# Shaping a nanobody against a DUF4168 domain-containing protein

The target, a DUF4168 domain-containing protein: MKPLLMALLLAVPLPPMAMDVQEAKDYLGQEYAHCANWFLIMREVAARSFPPGLDRNMAMAQQEELAQAAFERSAEATSRETALARAKASMESMKARMQNSLDNLPVIADEYAYPCKALMDSPEARLQFWLEQK

The starting binder, a 114-residue nanobody: QVQLVESGGGLVQVGGSLRLSCVVSGSNFFLSFIGWYRQAPGKRREMVADILAPEFTDYAGSVKGRFTISRDNAKKTSYLQMNNVKPEDTGVYYCRLEGFLVYWGQGTQVTVSS

Here is the predicted structure of the unmutated complex.
Amino acid sequence: MKPLLMALLLAVPLPPMAMDVQEAKDYLGQEYAHCANWFLIMREVAARSFPPGLDRNMAMAQQEELAQAAFERSAEATSRETALARAKASMESMKARMQNSLDNLPVIADEYAYPCKALMDSPEARLQFWLEQK
Amino acid sequence: QVQLVESGGGLVQVGGSLRLSCVVSGSNFFLSFIGWYRQAPGKRREMVADILAPEFTDYAGSVKGRFTISRDNAKKTSYLQMNNVKPEDTGVYYCRLEGFLVYWGQGTQVTVSS
Repeated sequence: MKPLLMALLLAVPLPPMAMDVQEAKDYLGQEYAHCANWFLIMREVAARSFPPGLDRNMAMAQQEELAQAAFERSAEATSRETALARAKASMESMKARMQNSLDNLPVIADEYAYPCKALMDSPEARLQFWLEQK
Repeated sequence: QVQLVESGGGLVQVGGSLRLSCVVSGSNFFLSFIGWYRQAPGKRREMVADILAPEFTDYAGSVKGRFTISRDNAKKTSYLQMNNVKPEDTGVYYCRLEGFLVYWGQGTQVTVSS
């Protein structure tokens, strides 16, 4: 028996590192949970940035609608229970990074502003991105 | 402009029941914790119950099984059902809303008498 031949057979290269659909959806679920909270923070920014009136109400409602849509997509990708737990943990993290102050929005804005807009506009492109990761 | 208004406090006999309400205006109720805290004279304000969703609640050990928190998102209202009340439940009950920002109500007095 030649153990060297068995060792060579065990050194087969790993298959291409493609993420399965459920794992990719799990990553999307987490991103959607982050974005739901980002939109809720942007709702508070709108409330502060606009004077009372129709424009403020419309800006706040737009962010709330985006937050609700993002949360629904998070729950659909995983489960309602998982989405709620992730949303809670995500908000706690964002609050800590911003030191509980909207004045520190720039600390997280680059991480969420454009990426969350892109995710909401093109969810299939983001799913494809994850499917192509190892 | 965010306002939290508690109601339903008052005098209740030991072993009795009381229902507190908190109405929220001027804020998004969605994905925000709404909860109840209480403060007895000379003591720290302590958490009583907190709710994000019907399946996502938390209770202080001293009230678990006796109190029930609920929320009605359409009415932006939280309820605290207090059953089998005890003298140690006496205090001012405050409503708390926590999303990114934290808001408090002005409180409602609950007094448990023997």

The site is mostly helical. The binder's first recognition loop, CDR1, meets target Leu40, Glu64 and Phe71. CDR2 lies against target Leu84 and Lys88, while CDR3 reaches target Met91 and Lys95. Numbering is sequential along each chain.

Every structure and binding verdict here comes from computation, not experiment. Each design applies swaps to the best binder so far, the incumbent.

## CDR1 and the neighbouring CDR2

Binder Asn28 rests against target Arg43 and Glu64. If you were choosing a variant to order, would you expect Asn28Ser to bind better or worse than the start?

Result: Far better, by prediction, and this design becomes the incumbent. Ser28 still touches target Arg43 and now hydrogen-bonds to Glu64. Its short side chain probably places a hydroxyl where the carboxylate can accept the bond.

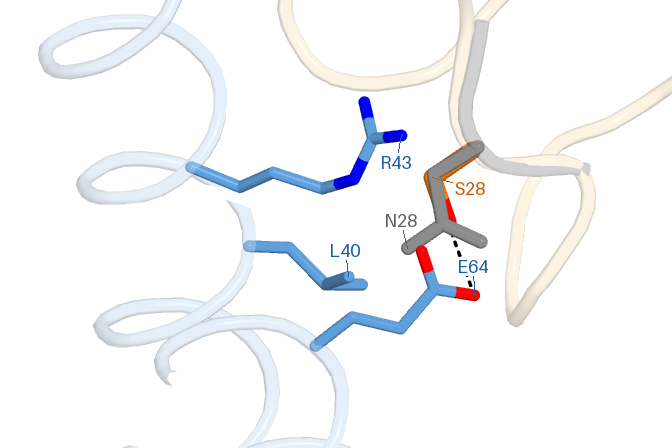
Asn28Ser, with the old side chain in gray, the new in orange, and target Leu40, Arg43 and Glu64 in blue. Only one of the repeated predictions is pictured each time, with dashes for its possible hydrogen bonds; the text goes by what most predictions agree on, which may be fewer bonds.

Binder Pro54 has no lasting contact with the target. Following Pro54Asn, how does the design compare with the incumbent?

Result: It is predicted to bind worse, so Pro54 stays. Asn54 finds no partner either, and the contacts do not explain the drop.

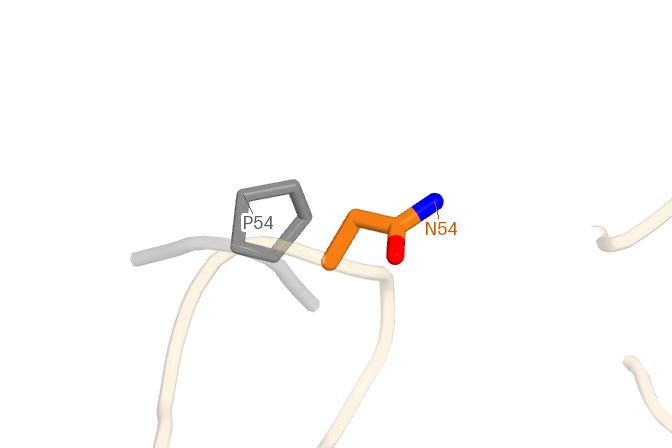
Pro54Asn, with no target residue near enough to draw.

Binder Phe30 touches target Leu40, Ala67, Gln68 and Phe71, and binder Leu31 touches target Leu40, Phe71 and Ala87. Do Phe30Thr and Leu31Ile together damage the interface?

Result: Yes, predicted binding suffers greatly, and the incumbent stands. The binder can no longer be placed reliably on the target. Side chains that branch near the backbone may fit this hydrophobic patch poorly, though neither swap is tested alone.

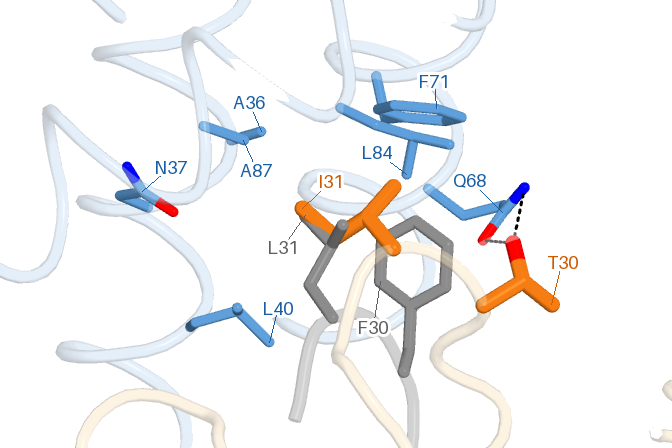
Phe30Thr and Leu31Ile, with target Ala36, Asn37, Leu40, Gln68, Phe71, Leu84 and Ala87.

Binder Phe29 makes no consistent contact, while Phe33 leans on target Lys88. Does pairing Phe29Leu with Phe33Thr help or hurt?

Result: It helps predicted binding, and both swaps carry forward. Neither new residue holds onto the target. Binder Leu52 now meets target Lys88, while binder Ser28 and Lys76 draw away from target Arg43. Less repulsion between that lysine and arginine may contribute.

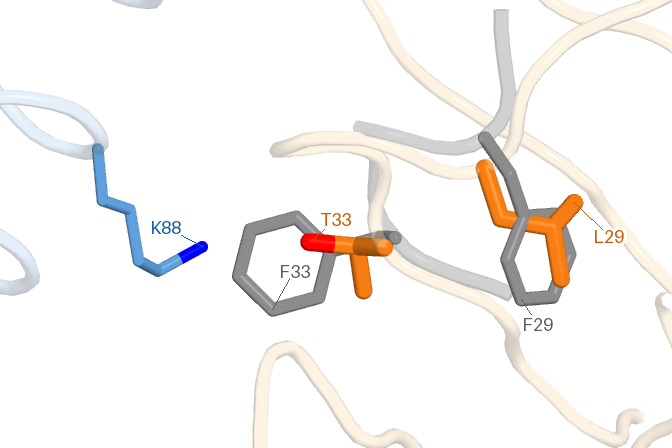
Phe29Leu and Phe33Thr, with target Lys88.

## The surface around target Leu84 and Met91

Binder Leu31 sits against target Leu40, Phe71 and Ala87, and binder Phe56 covers target Leu84, Ala85 and Lys88. Would Leu31Met with Phe56His tighten or loosen the grip?

Result: The modelled grip loosens, and neither swap is kept. Met31 trades target Ala87 for Leu84, and His56 reaches only Leu84. New hydrogen bonds to target Arg43 and Glu44 apparently fail to offset the altered packing.

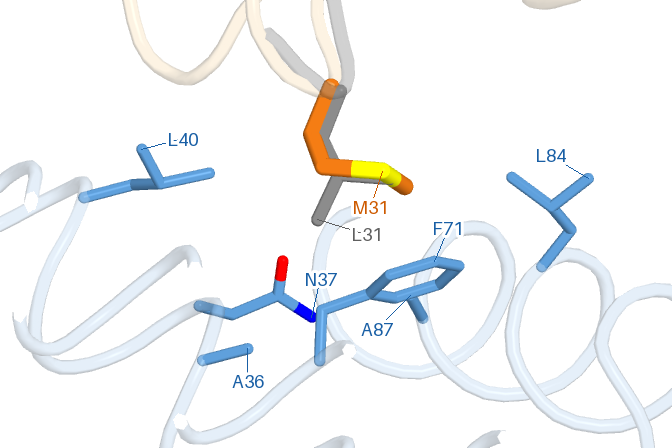
Leu31Met, with target Ala36, Asn37, Leu40, Phe71, Leu84 and Ala87.

Binder Gly99 hydrogen-bonds through its backbone to target Lys95. Its neighbour Phe100 nestles among target Ile41, Met91, Lys95, Met98 and loop residues Asn100, Ser101 and Leu102. How do Gly99Leu and Phe100Gln, plus Phe56Ala over target Leu84, change affinity?

Result: They lower predicted affinity sharply and are discarded. The binder shifts, Ala56 loses contact, and Leu99 adds packing against target Leu40 and Met91. Gln100 bonds to target Glu44 but keeps only Met91 of its old partners. Emptying that pocket is a plausible cause, as is binder Glu98 nearing the similarly charged target Glu92.

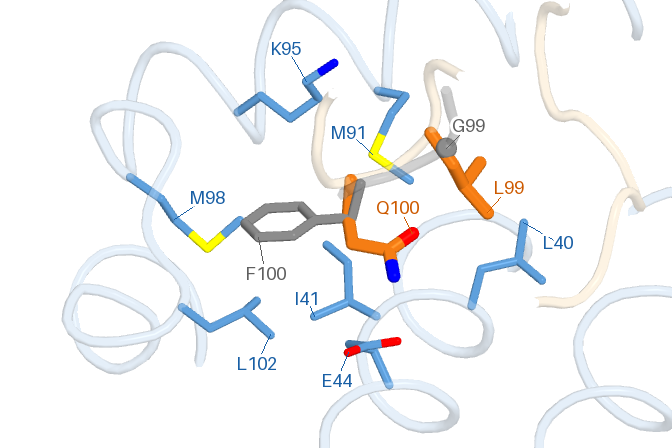
Gly99Leu and Phe100Gln, with target Leu40, Ile41, Glu44, Met91, Lys95, Met98 and Leu102.

Binder Phe56 still covers target Leu84, Ala85 and Lys88. Would a Phe56Tyr variant bind better or worse than the incumbent?

Result: Neither; the prediction is about the same, and Phe56 stays. Tyr56 touches the same residues, suggesting that its hydroxyl adds little.

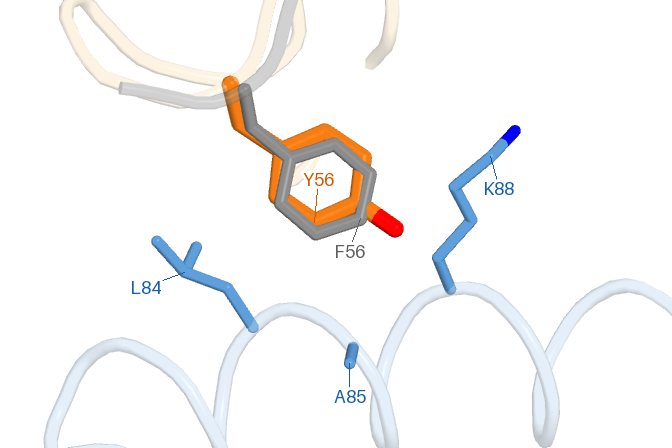
Phe56Tyr, with target Leu84, Ala85 and Lys88.

## The face bearing target Glu64 and Phe71

Binder Ser28 hydrogen-bonds to target Glu64. After Ser28Lys, how does binding compare?

Result: It is computed to be worse, so serine remains. Lys28 lies against target Glu64 without a hydrogen bond or salt bridge. Opposite charge alone seems a poor substitute for a well-placed bond.

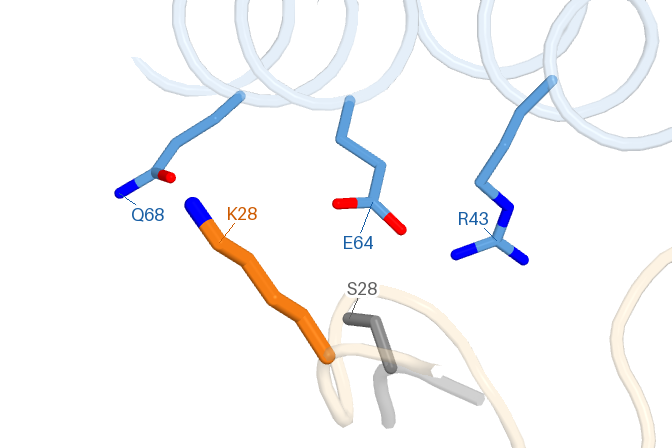
Ser28Lys, with target Arg43, Glu64 and Gln68.

Binder Phe30 contacts target Leu40, Ala67, Gln68 and Phe71. Binder Glu98 forms a salt bridge with target Lys95, which binder Val102 only grazes. Do Phe30Ile, Glu98Asn and Val102Ile harm the interface?

Result: Yes, binding is expected to suffer badly, and the incumbent holds. Ile30 touches only target Leu40 and Glu64, Asn98 reduces the salt bridge to a hydrogen bond, and Ile102 remains marginal. Binder Ser28 also loses its hydrogen bond, so several losses may add up.

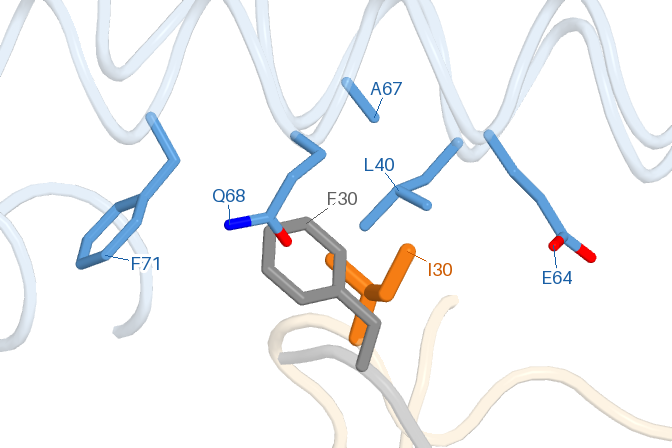
Phe30Ile, with target Leu40, Glu64, Ala67, Gln68 and Phe71.

Binder Leu31 meets target Leu40, Phe71 and Ala87, while binder Leu52 and Phe56 share target Leu84 and Lys88. Do Leu31Gly, Leu52Trp and Phe56Pro help or hurt?

Result: They hurt predicted binding severely and are dropped. Gly31 just brushes target Leu40, Trp52 keeps only target Lys88, and Pro56 has no stable partner. Binder Glu55 loses its salt bridge to target Arg80. Lost hydrophobic packing probably accounts for much of the cost.

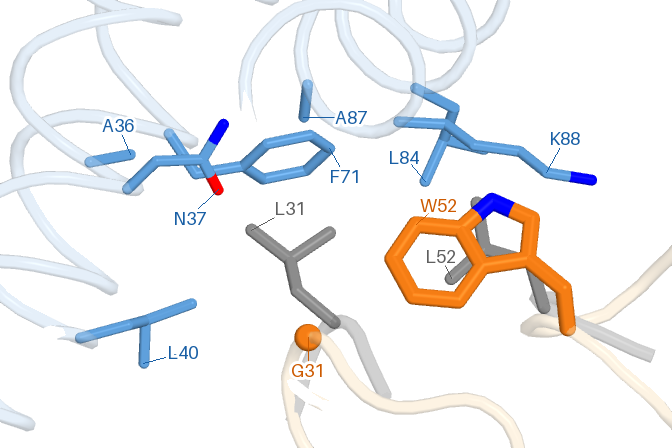
Leu31Gly and Leu52Trp, with target Ala36, Asn37, Leu40, Phe71, Leu84, Ala87 and Lys88.

Binder Phe30 spans target Leu40, Ala67, Gln68 and Phe71, whereas binder Thr33 has no regular contact. Would Phe30Leu with Thr33Tyr tighten or loosen the hold?

Result: Neither, by prediction, and the incumbent stays. Leu30 keeps all those partners except target Phe71, and Tyr33 reaches target Lys88. Leucine may largely stand in for the ring, or the tyrosine may mask a loss.

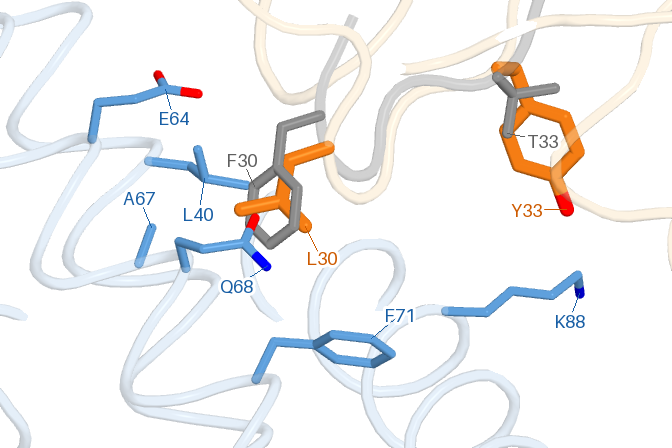
Phe30Leu and Thr33Tyr, with target Leu40, Glu64, Ala67, Gln68, Phe71 and Lys88.

## The charged residues around the site

Binder Ser28 bonds to target Glu64, binder Phe56 covers target Leu84, Ala85 and Lys88, and the binder's Gly99 backbone bonds to target Lys95. How do Ser28Thr, Phe56Tyr and Gly99Ile change affinity?

Result: They lower computed affinity, and none is kept. Thr28 preserves its bond, but Tyr56 leaves target Lys88, and Ile99 gives up the backbone bond while touching target Leu40. Since Phe56Tyr alone is neutral, suspicion falls on the other swaps, especially Gly99Ile.

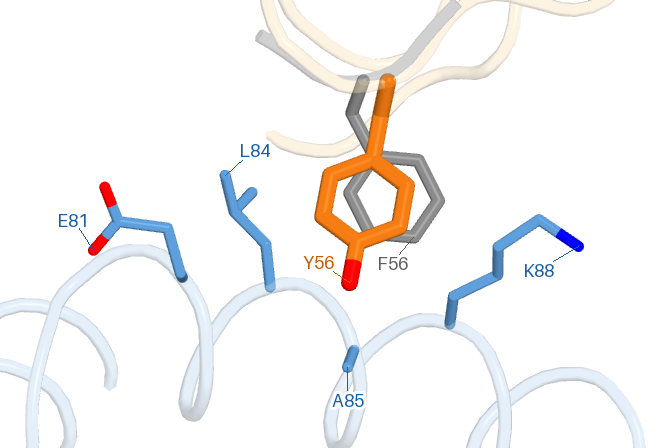
Phe56Tyr, with target Glu81, Leu84, Ala85 and Lys88.

Binder Leu52 and Phe56 both press on target Leu84 and Lys88, while binder Pro54 has no firm contact. Would a design with Leu52Met, Pro54Asn and Phe56Glu bind better or worse?

Result: Better; predicted binding improves, making this the incumbent. Met52 skims target Lys88, Asn54 rests on target Leu84, and Glu56 makes no lasting contact. Binder Ala53 and Glu55 lose their contacts, but binder Ser27 and Tyr103 gain hydrogen bonds to target Arg43 and Glu44, respectively. The benefit may therefore arise outside CDR2. Pro54Asn, unfavorable alone in an earlier incumbent, is carried along in this combination.

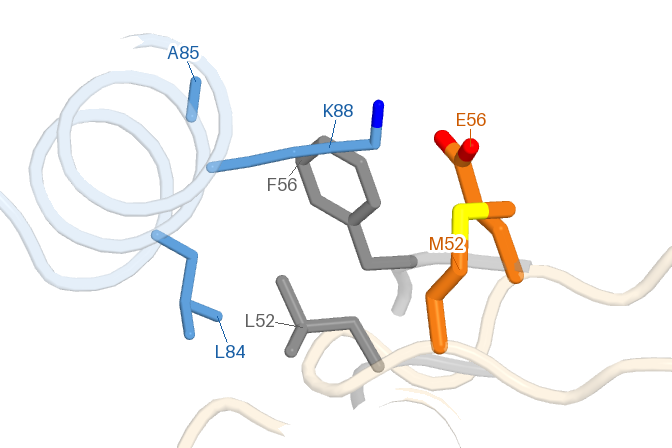
Leu52Met and Phe56Glu, with target Leu84, Ala85 and Lys88.

Binder Glu98 and Gly99 both engage target Lys95, and binder Leu101 touches target Glu44. Following Glu98Asp, Gly99Leu and Leu101Ile, how does the design compare?

Result: It is predicted to bind worse and is set aside. Those contacts all survive, and Leu99 adds target Leu40 and Met91, so contacts do not explain the decline. The loop may need glycine's backbone freedom.

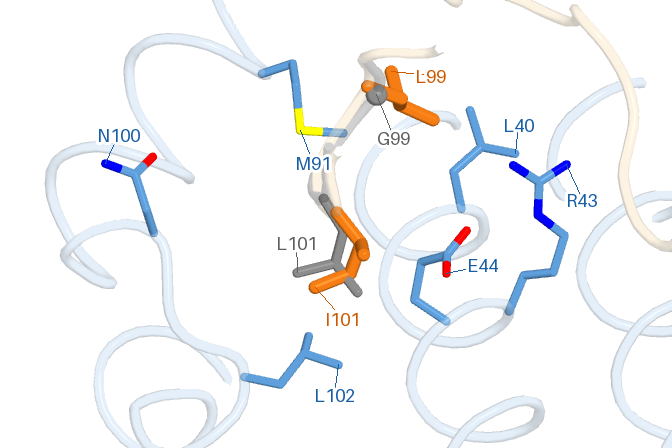
Gly99Leu and Leu101Ile, with target Leu40, Arg43, Glu44, Met91, Asn100 and Leu102.

Binder Ser28 still bonds to target Glu64. Does Ser28Gly damage the interface?

Result: Yes, modelled binding suffers, and serine stays. Gly28 scarcely reaches target Glu64, which supports a role for the serine hydroxyl.

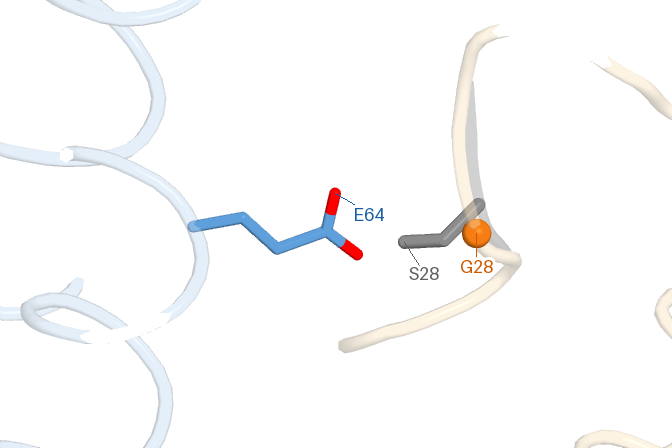
Ser28Gly, with target Glu64.

## The whole interface

The best design carries Asn28Ser, Phe29Leu, Phe33Thr, Leu52Met, Pro54Asn and Phe56Glu. It is predicted to bind far better than the start, with a confidently modelled interface.

Its sequence: QVQLVESGGGLVQVGGSLRLSCVVSGSSLFLSTIGWYRQAPGKRREMVADIMANEETDYAGSVKGRFTISRDNAKKTSYLQMNNVKPEDTGVYYCRLEGFLVYWGQGTQVTVSS

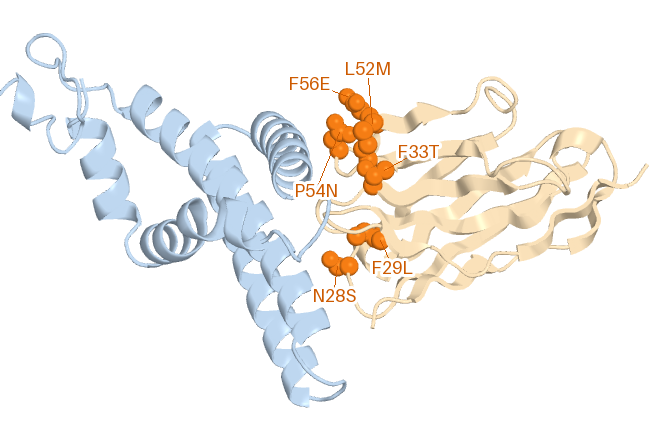
The final complex, with the target in pale blue, the binder in pale orange and side chains that differ from the start as orange spheres.

The predictions favor hydrophobic anchors: binder Phe30 and Leu31 against target Leu40 and Phe71, and binder Phe100 in the pocket around target Met91. Leucine may serve at position 30. Other replacements of these anchors appear only in losing designs, though always alongside other swaps.

Around the anchors, they favor well-placed polar groups: binder Ser28 for target Glu64, binder Glu98 and the Gly99 backbone for target Lys95, binder Gly26 and Ser27 for target Arg43, and binder Tyr103 for target Glu44. CDR2 seems more adaptable and can do without a ring at position 56.

The predictions argue against asparagine, lysine or glycine at binder position 28 and, less directly, against bulky residues at 99 or small, polar or beta-branched replacements for the anchors.